Refining a minibinder against ubiquitin-like protein 5

The surface that this binder covered on ubiquitin-like protein 5 was made mostly of loops, with a short helical stretch. It presented a neighbouring tryptophan and tyrosine, a lysine and a histidine, and another tyrosine flanked by acidic residues. The binder was a 92-residue minibinder that laid two helices against this patch.

Target sequence: MKSGSCCFHDSGLRQTAATRETLIICGNKRHKSEMIEVVCNDRLGKKVRVKCNQEDTIGDLKKLIAAQTGTRWDKIVLKKWYTIFKDHVSLGDYEIHDGMNLELYYQ

Starting binder sequence: GEDEEPPNEEELERALQRLDQEWYREPDRKAARTNARVSKELAERMDRVLARFQARLQREYQQRRFRSRREGRRFLRRHFRAFRRALRRVLQ

This is the structural model for those sequences.
Amino acid sequence: MKSGSCCFHDSGLRQTAATRETLIICGNKRHKSEMIEVVCNDRLGKKVRVKCNQEDTIGDLKKLIAAQTGTRWDKIVLKKWYTIFKDHVSLGDYEIHDGMNLELYYQ
Amino acid sequence: GEDEEPPNEEELERALQRLDQEWYREPDRKAARTNARVSKELAERMDRVLARFQARLQREYQQRRFRSRREGRRFLRRHFRAFRRALRRVLQ
Repeated sequence: MKSGSCCFHDSGLRQTAATRETLIICGNKRHKSEMIEVVCNDRLGKKVRVKCNQEDTIGDLKKLIAAQTGTRWDKIVLKKWYTIFKDHVSLGDYEIHDGMNLELYYQ
Repeated sequence: GEDEEPPNEEELERALQRLDQEWYREPDRKAARTNARVSKELAERMDRVLARFQARLQREYQQRRFRSRREGRRFLRRHFRAFRRALRRVLQ
């Protein structure tokens, strides 16, 4: 297995004093470098804006939404157009991008 | 004409349904022969392949505005061929 190599890369940002933010030390999957904001719209027109990573799964996103709305994550359904997003699939695999609007439903 | 009309949202919906159906049928046939050997891990890998091909299909329909039905059909044939190949790689 890859030696959980930390992505110790600070060439861009990088010299900010926020040392932990600068150094994503955990090593493997340095995926946090791509924070995005997703806008989830419910049937009442209410918007839930969530900051997340493309490496997060749909399930992770549902849990973030649930935390903001006081709902249960497993009652949340997310979709876009004719695709209902599955919990274990990453946002990146669905090509969910910064600023993208998703449809939010509660079962 | 050859450029009668570009693919529309109903055609996108049907194409997405076909992707989902092909995904279900391929694993189902393999699983039937191997019994309960389809693991959670295998199913999740197949779901990721499906997701990638669904996303690409939606992007191409929304961004390309195919100039003709022939262009759209050619894209779909290539897309589905690549999808089936990807599924086979996951299964073997």

All structures and changes in binding described here were predicted by computer, and none was measured at the bench.

In the starting design, the binder's first helix placed Glu9 and Leu12 against the target's Trp81, and Glu13 and Leu16 against its Tyr82. On the second helix, Glu44 and Asp47 met the target's His88, while Ala51 and Ala55 lay on its Tyr94. Binder residues Asp47, Arg52 and Arg59 formed salt bridges with target residues Lys86, Asp93 and Glu95, respectively. Each mutant was built on the running best, initially this design, and compared with it.

Swapped into the running best, E9V/R59K was predicted to impair binding severely. The binder's Glu9 had rested on the target's Trp81, and its Arg59 had paired with the target's Glu95. The mutant could not be placed reliably, so its contacts were unknown. Valine is less comfortable in a helix than glutamate, and lysine lacks arginine's reach, so either substitution could have been responsible.

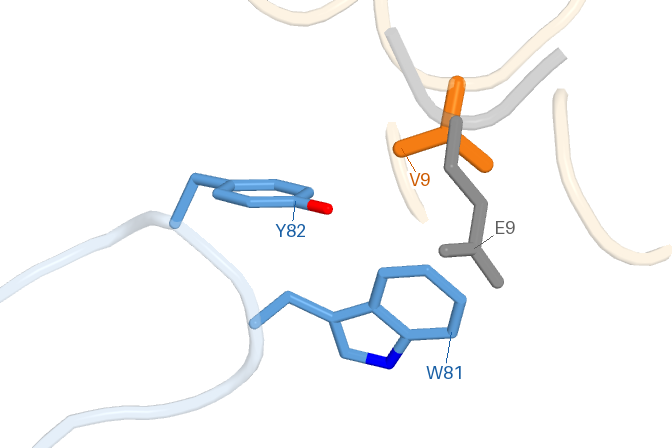
E9V is overlaid on the earlier pose, with the old side chain in gray, the new one in orange and the target's Trp81 and Tyr82 in blue. Throughout, dashed lines are the polar contacts of just the one model drawn; the discussion ignores those that don't recur across predictions.

Carrying R48Y, the binder was expected to attach far less firmly. Arg48, on its second helix, had only grazed the target's Val89 and Asp93, yet with tyrosine there no dependable complex emerged. A rigid ring may have fitted poorly where a flexible chain could bend aside, or the positive charge near Asp93 may have mattered.

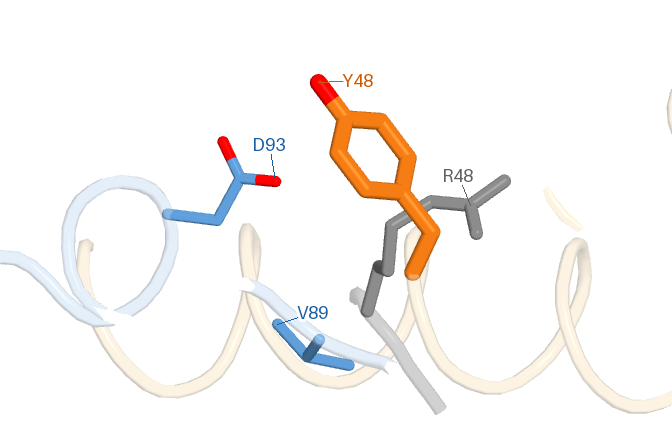
R48Y is shown beside the target's Val89 and Asp93.

For T34V/E44H, the computed result was parity with the running best. Binder position 34 made no lasting contact as either threonine or valine, and His44 leaned on the target's His88 as glutamate had. The binder's Ala51 also picked up a contact with the target's Asp93, without evident benefit. Neither substitution was kept.

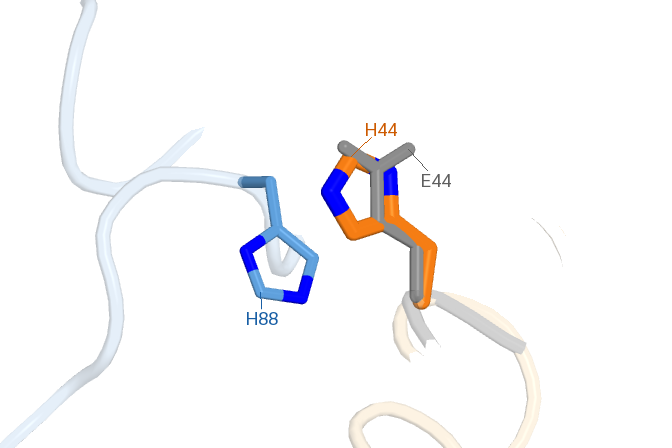
E44H is shown with the target's His88.

Introducing A51F/R52M/R59H greatly weakened predicted binding. These second-helix positions had supplied packing on the target's Tyr94 and salt bridges to its Asp93 and Glu95, and the mutant had no credible bound arrangement. Phenylalanine added considerable bulk, while methionine and a mostly neutral histidine withdrew positive charge from an acidic surface. Their effects could not be separated.

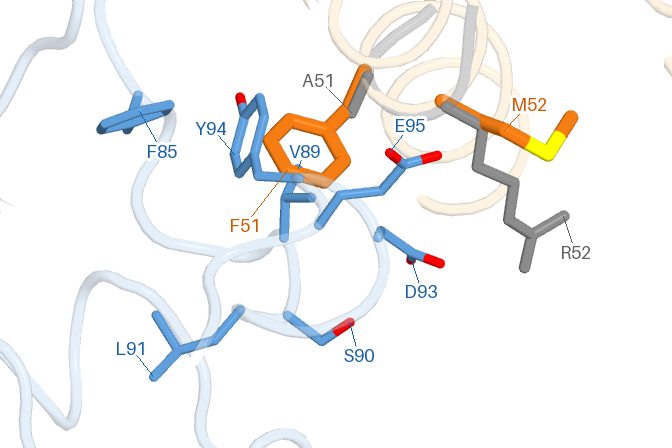
A51F and R52M are overlaid on the earlier pose among the target's Phe85, Val89, Ser90, Leu91, Asp93, Tyr94 and Glu95.

With E44H alone, the binder was predicted to hold on about as firmly as before. Histidine again took over glutamate's packing against the target's His88, and the binder's Gln54 came to rest on the target's Thr83. A negative charge therefore seemed unnecessary at position 44. The starting design remained the running best.

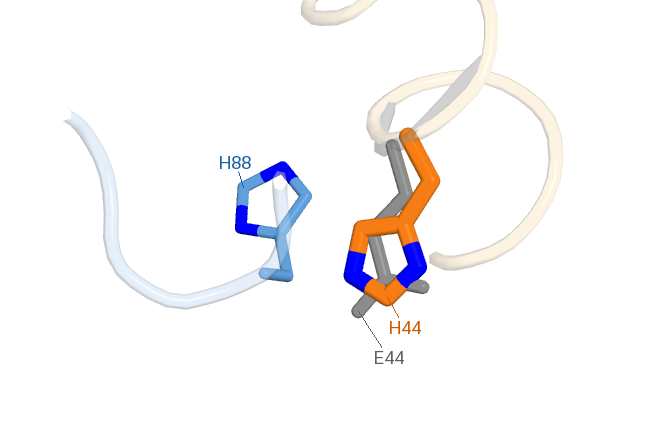
E44H appears next to the target's His88.

Modelled binding of the A51V mutant showed a large loss relative to the running best. The binder's Ala51 had sat against the target's Tyr94, and with valine its placement became uncertain. Valine adds only two methyl groups, but it branches right beside the backbone. The likeliest reading was that the helix lay too close to the target to admit them.

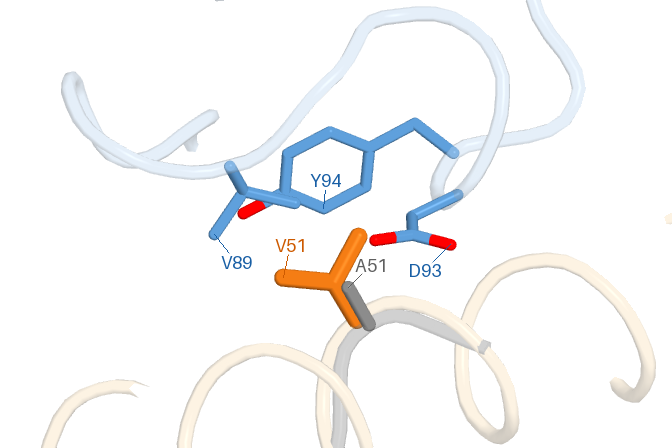
A51V is superimposed on the earlier pose near the target's Val89, Asp93 and Tyr94.

Placed in the running best, D47L sharply reduced predicted binding. The binder's Asp47 had nestled against the target's Lys86 and His88, forming a salt bridge with the former and a hydrogen bond with the latter. Leucine has a similar branched shape but its side chain can make neither bond, which probably explained why no convincing complex was found.

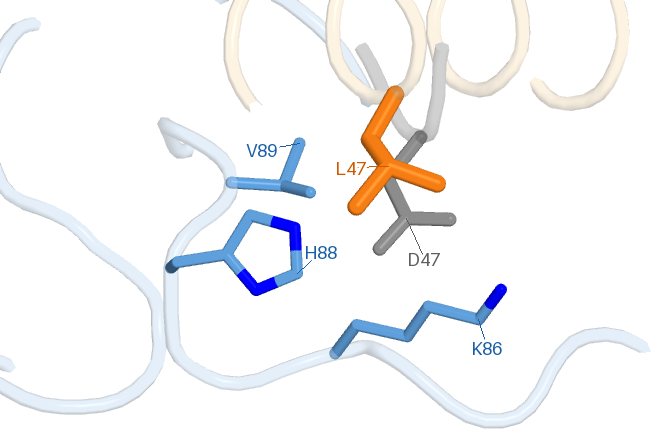
D47L is overlaid on the earlier pose with the target's Lys86, His88 and Val89.

Bearing A55I, the binder was expected to attach much more weakly. Its Ala55, one helical turn beyond Ala51, had lain against the target's Tyr94 and Glu95, and the isoleucine mutant could not be positioned with confidence. Here too, a larger branched side chain plausibly held the helix away from the surface.

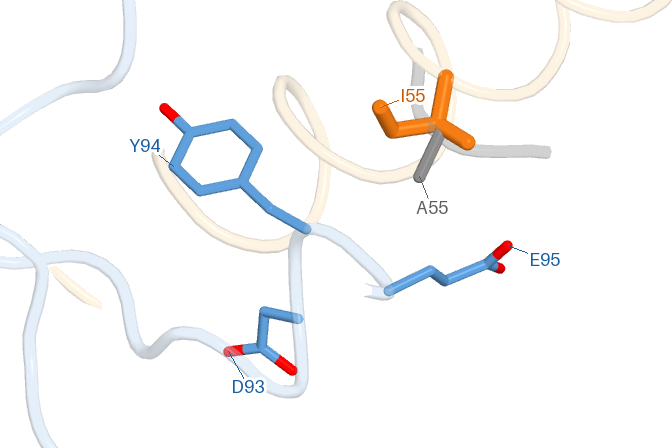
A55I is shown with the target's Asp93, Tyr94 and Glu95.

The prediction for A43S/E44H was binding on a par with the running best. The binder's Ala43 had made no consistent contact, and serine merely brushed the target's His88, against which His44 packed. Binder Gln54 again reached target Thr83, but these small additions brought no clear advantage, and the mutant was set aside.

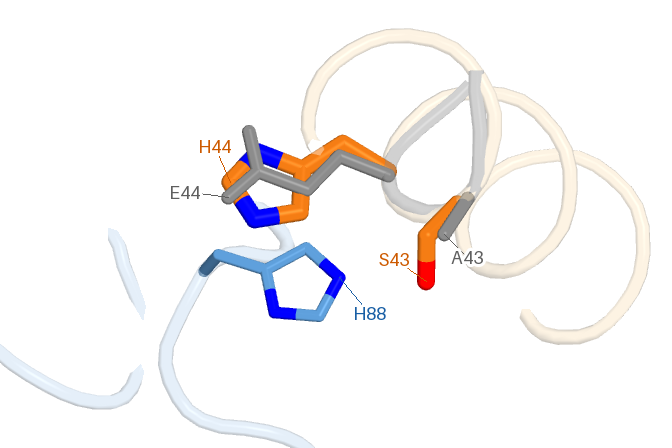
E44H and A43S are shown around the target's His88.

The R56N substitution impaired computed binding. The binder's Arg56 had lightly touched the target's Glu95, whereas asparagine made no regular contact. Elsewhere, binder Arg52 stopped packing against target Asp93, although binder Glu9 and Leu12 gained contact with target Tyr82, and binder Gln54 with target Thr83. Arg56 may have helped through general attraction to the acidic patch, which does not require close packing.

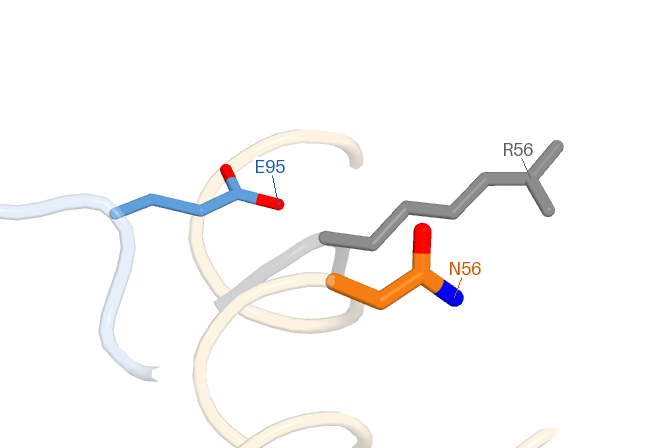
R56N is shown near the target's Glu95.

Carrying R52A/R56N, the binder was predicted to attach far less firmly. Its Arg52 had both packed and formed a salt bridge with the target's Asp93, and this mutant yielded no trustworthy complex. Because R56N alone had cost less, the comparison suggested that Arg52 made a contribution of its own, at least once Arg56 was gone.

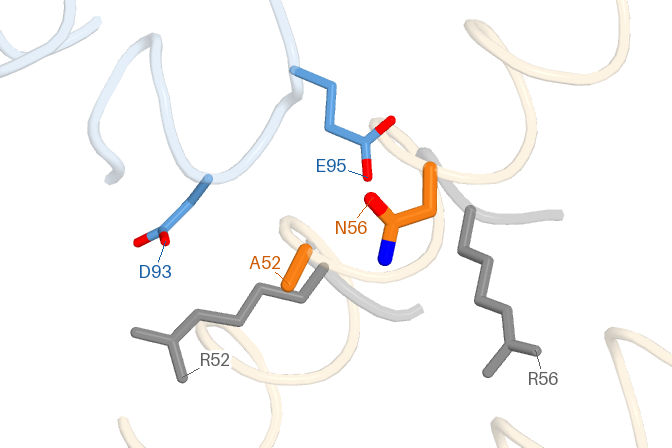
R52A and R56N are laid over the earlier pose beside the target's Asp93 and Glu95.

For A51V/A55N, the modelled result was a large loss of binding. Both binder alanines facing the target's Tyr94 were enlarged, and the bound arrangement was left in doubt. A51V had been very damaging by itself, so this mutant said little about asparagine at position 55.

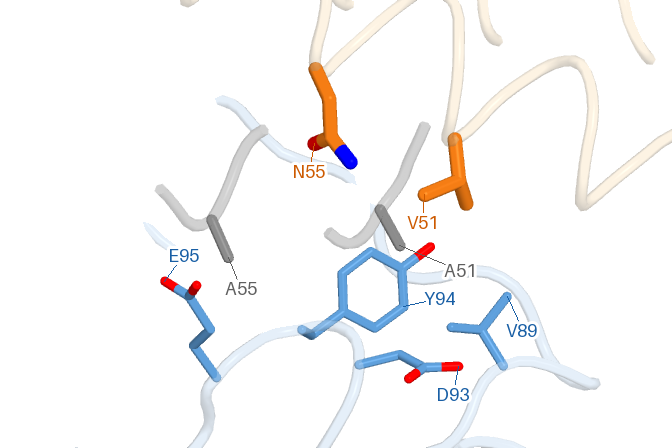
A51V and A55N are shown with the target's Val89, Asp93, Tyr94 and Glu95.

Swapped into the running best, E13K/D20E/E44H boosted predicted binding. The binder's Lys13 lay on the target's Tyr82 as Glu13 had, position 20 had no stable contact before or after, and His44 stayed against the target's His88. These contacts did not explain the gain. Lysine's long chain and positive charge can suit an aromatic ring, and E44H alone had been neutral, but neither first-helix substitution was tested separately. This mutant became the running best.

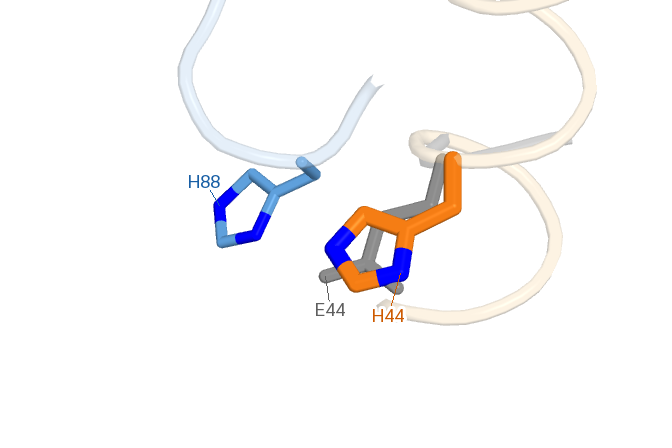
E44H is drawn alongside the target's His88.

With L16R/H44D, the binder was expected to hold far less tightly. Its Leu16 had packed against the target's Tyr82 and its His44 against the target's His88, and no reliable placement survived their replacement. Putting a charge into a hydrophobic contact was a plausible cause, though aspartate, which is short and unfavourable in helices, could also have contributed.

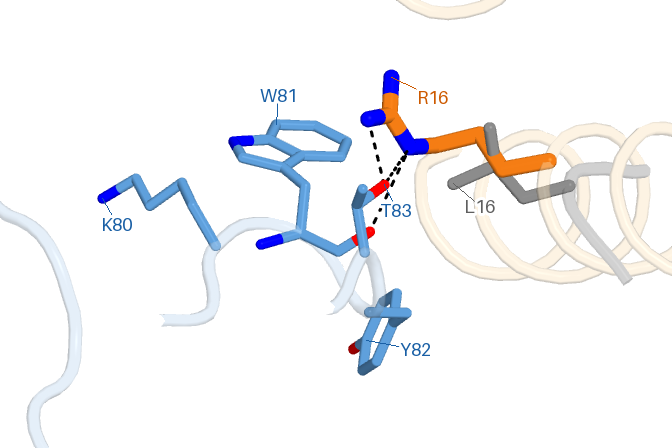
L16R is shown with the target's Lys80, Trp81, Tyr82 and Thr83.

Computed binding of the E2P/E9P mutant showed a gain over the running best. The binder's Glu9 had by then only skimmed the target's Trp81 and Tyr82, whereas Pro9 settled onto Tyr82. In the binder's N-terminal loop, Pro2 met the target's His97 where Glu2 had lacked a steady partner. Binder Asp3 gained a salt bridge to target Lys80, plus packing and hydrogen bonding with target Asn101, while binder Leu12 left target Trp81. Proline packs well on aromatic rings and is tolerated at the start of a helix, and it may have stiffened this end of the chain. Both substitutions were carried forward, with their individual shares unknown.

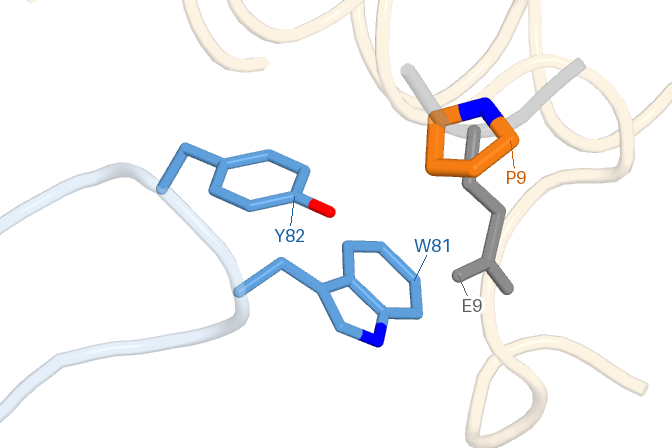
E9P is shown beside the target's Trp81 and Tyr82.

Introducing L12R greatly impaired modelled binding. The binder's Leu12 had rested on the target's Tyr82, but arginine lay against Trp81 instead, and binder Asp3 lost its links to the target's Lys80 and Asn101. Replacing a compact hydrophobic residue with a long charged one appeared to disturb the nearby loop as well as the local packing.

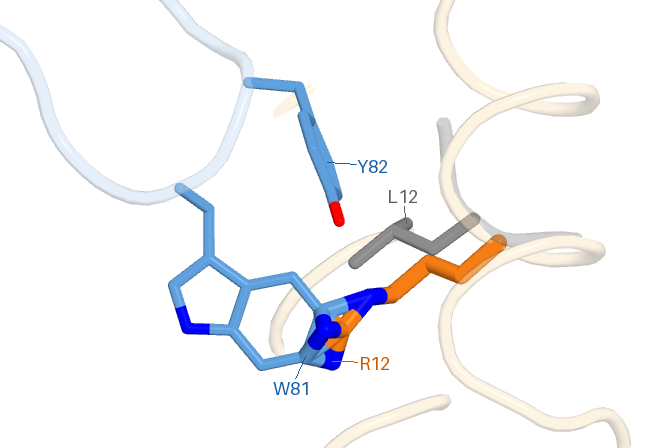
L12R is shown with the target's Trp81 and Tyr82.

Bearing L16I/A51I, the binder was predicted to attach much less firmly. Its Leu16 and Ala51 had touched the target's Tyr82 and Tyr94, respectively, and the mutant's position on the target was unresolved. The earlier A51V result made crowding at position 51 the natural suspect, leaving the effect of L16I open.

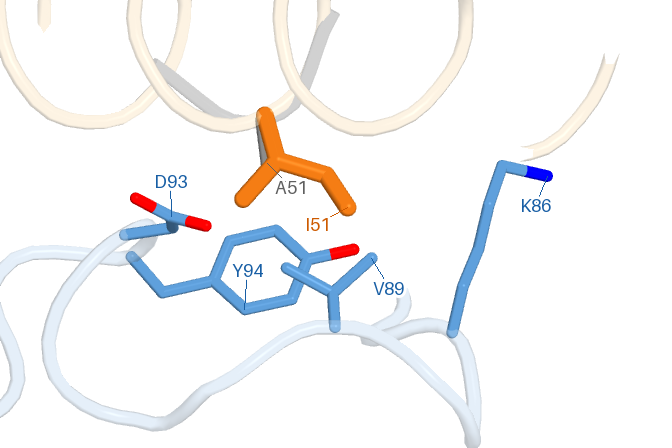
A51I is overlaid on the earlier pose near the target's Lys86, Val89, Asp93 and Tyr94.

For D3A/E5K/D47G, the prediction was a large loss of binding. The binder's Asp3 had engaged the target's Lys80 and Asn101, its Glu5 had hydrogen-bonded to the target's Tyr82, and its Asp47 had packed against the target's Lys86 and hydrogen-bonded to His88. No dependable complex remained. Any of the lost carboxylates could have mattered, and glycine may also have loosened the second helix.

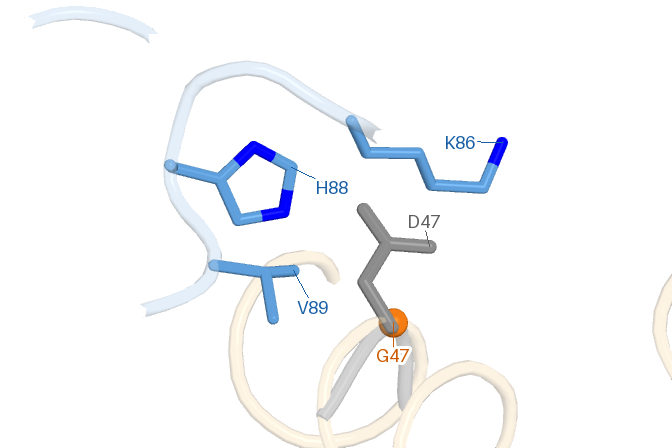
D47G is superimposed on the earlier pose with the target's Lys86, His88 and Val89.

Placed in the running best, W23R improved predicted binding. Neither tryptophan nor arginine at this first-helix position made sustained contact with the target, but the binder's Glu20, about a turn away, gained a salt bridge to the target's Lys86. The benefit was therefore probably indirect, perhaps through a change in how Glu20 was positioned. The substitution was kept.

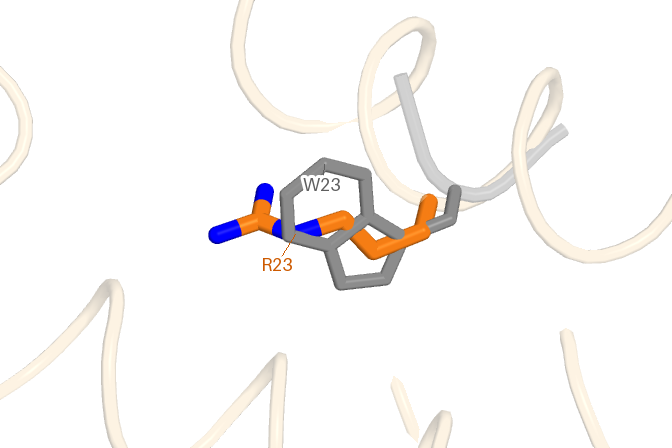
W23R is shown with the old binder laid onto the new pose, and no target residue is near enough to be drawn.

That mutant was the best design overall. It carried E2P/E9P/E13K/D20E/W23R/E44H and was predicted to bind far better than the starting design, with a confidently modelled interface.

Final binder sequence: GPDEEPPNPEELKRALQRLEQERYREPDRKAARTNARVSKELAHRMDRVLARFQARLQREYQQRRFRSRREGRRFLRRHFRAFRRALRRVLQ

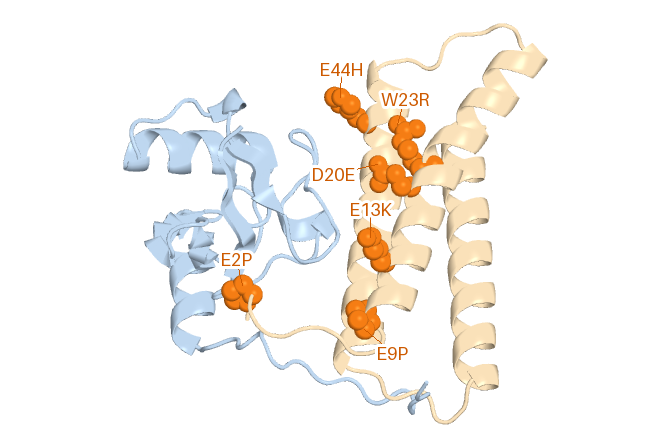
The whole final complex is shown with the target in pale blue, the binder in pale orange and the side chains that differ from the start as orange spheres.

Taken together, the predictions favored a binder that covered the target's Trp81 and Tyr82 with nonpolar surface. In the final design, binder Pro9, Leu12, Lys13 and Leu16 gathered around Tyr82, while binder Glu5, Pro6 and Gln58 lay against Trp81. The earlier contacts of binder Pro2 and Asp3 were not part of that interface and seemed less essential. Opposite the target's Lys86 and His88, the predictions favored acidic side chains, namely Asp47 and, in the presence of Arg23, Glu20. Binder position 44 accepted glutamate or histidine.

Over the target's Tyr94, the predictions favored small alanines at binder positions 51 and 55, bordered by arginines: Arg48 and Arg52 paired with the target's Asp93, Arg59 paired with its Glu95, and Arg56 was worth retaining nearby. The changes they argued against were enlarging those alanines, removing the surrounding positive charge, taking the carboxylate from position 47, and putting arginine into the leucine patch on the target's Tyr82, most clearly at binder position 12.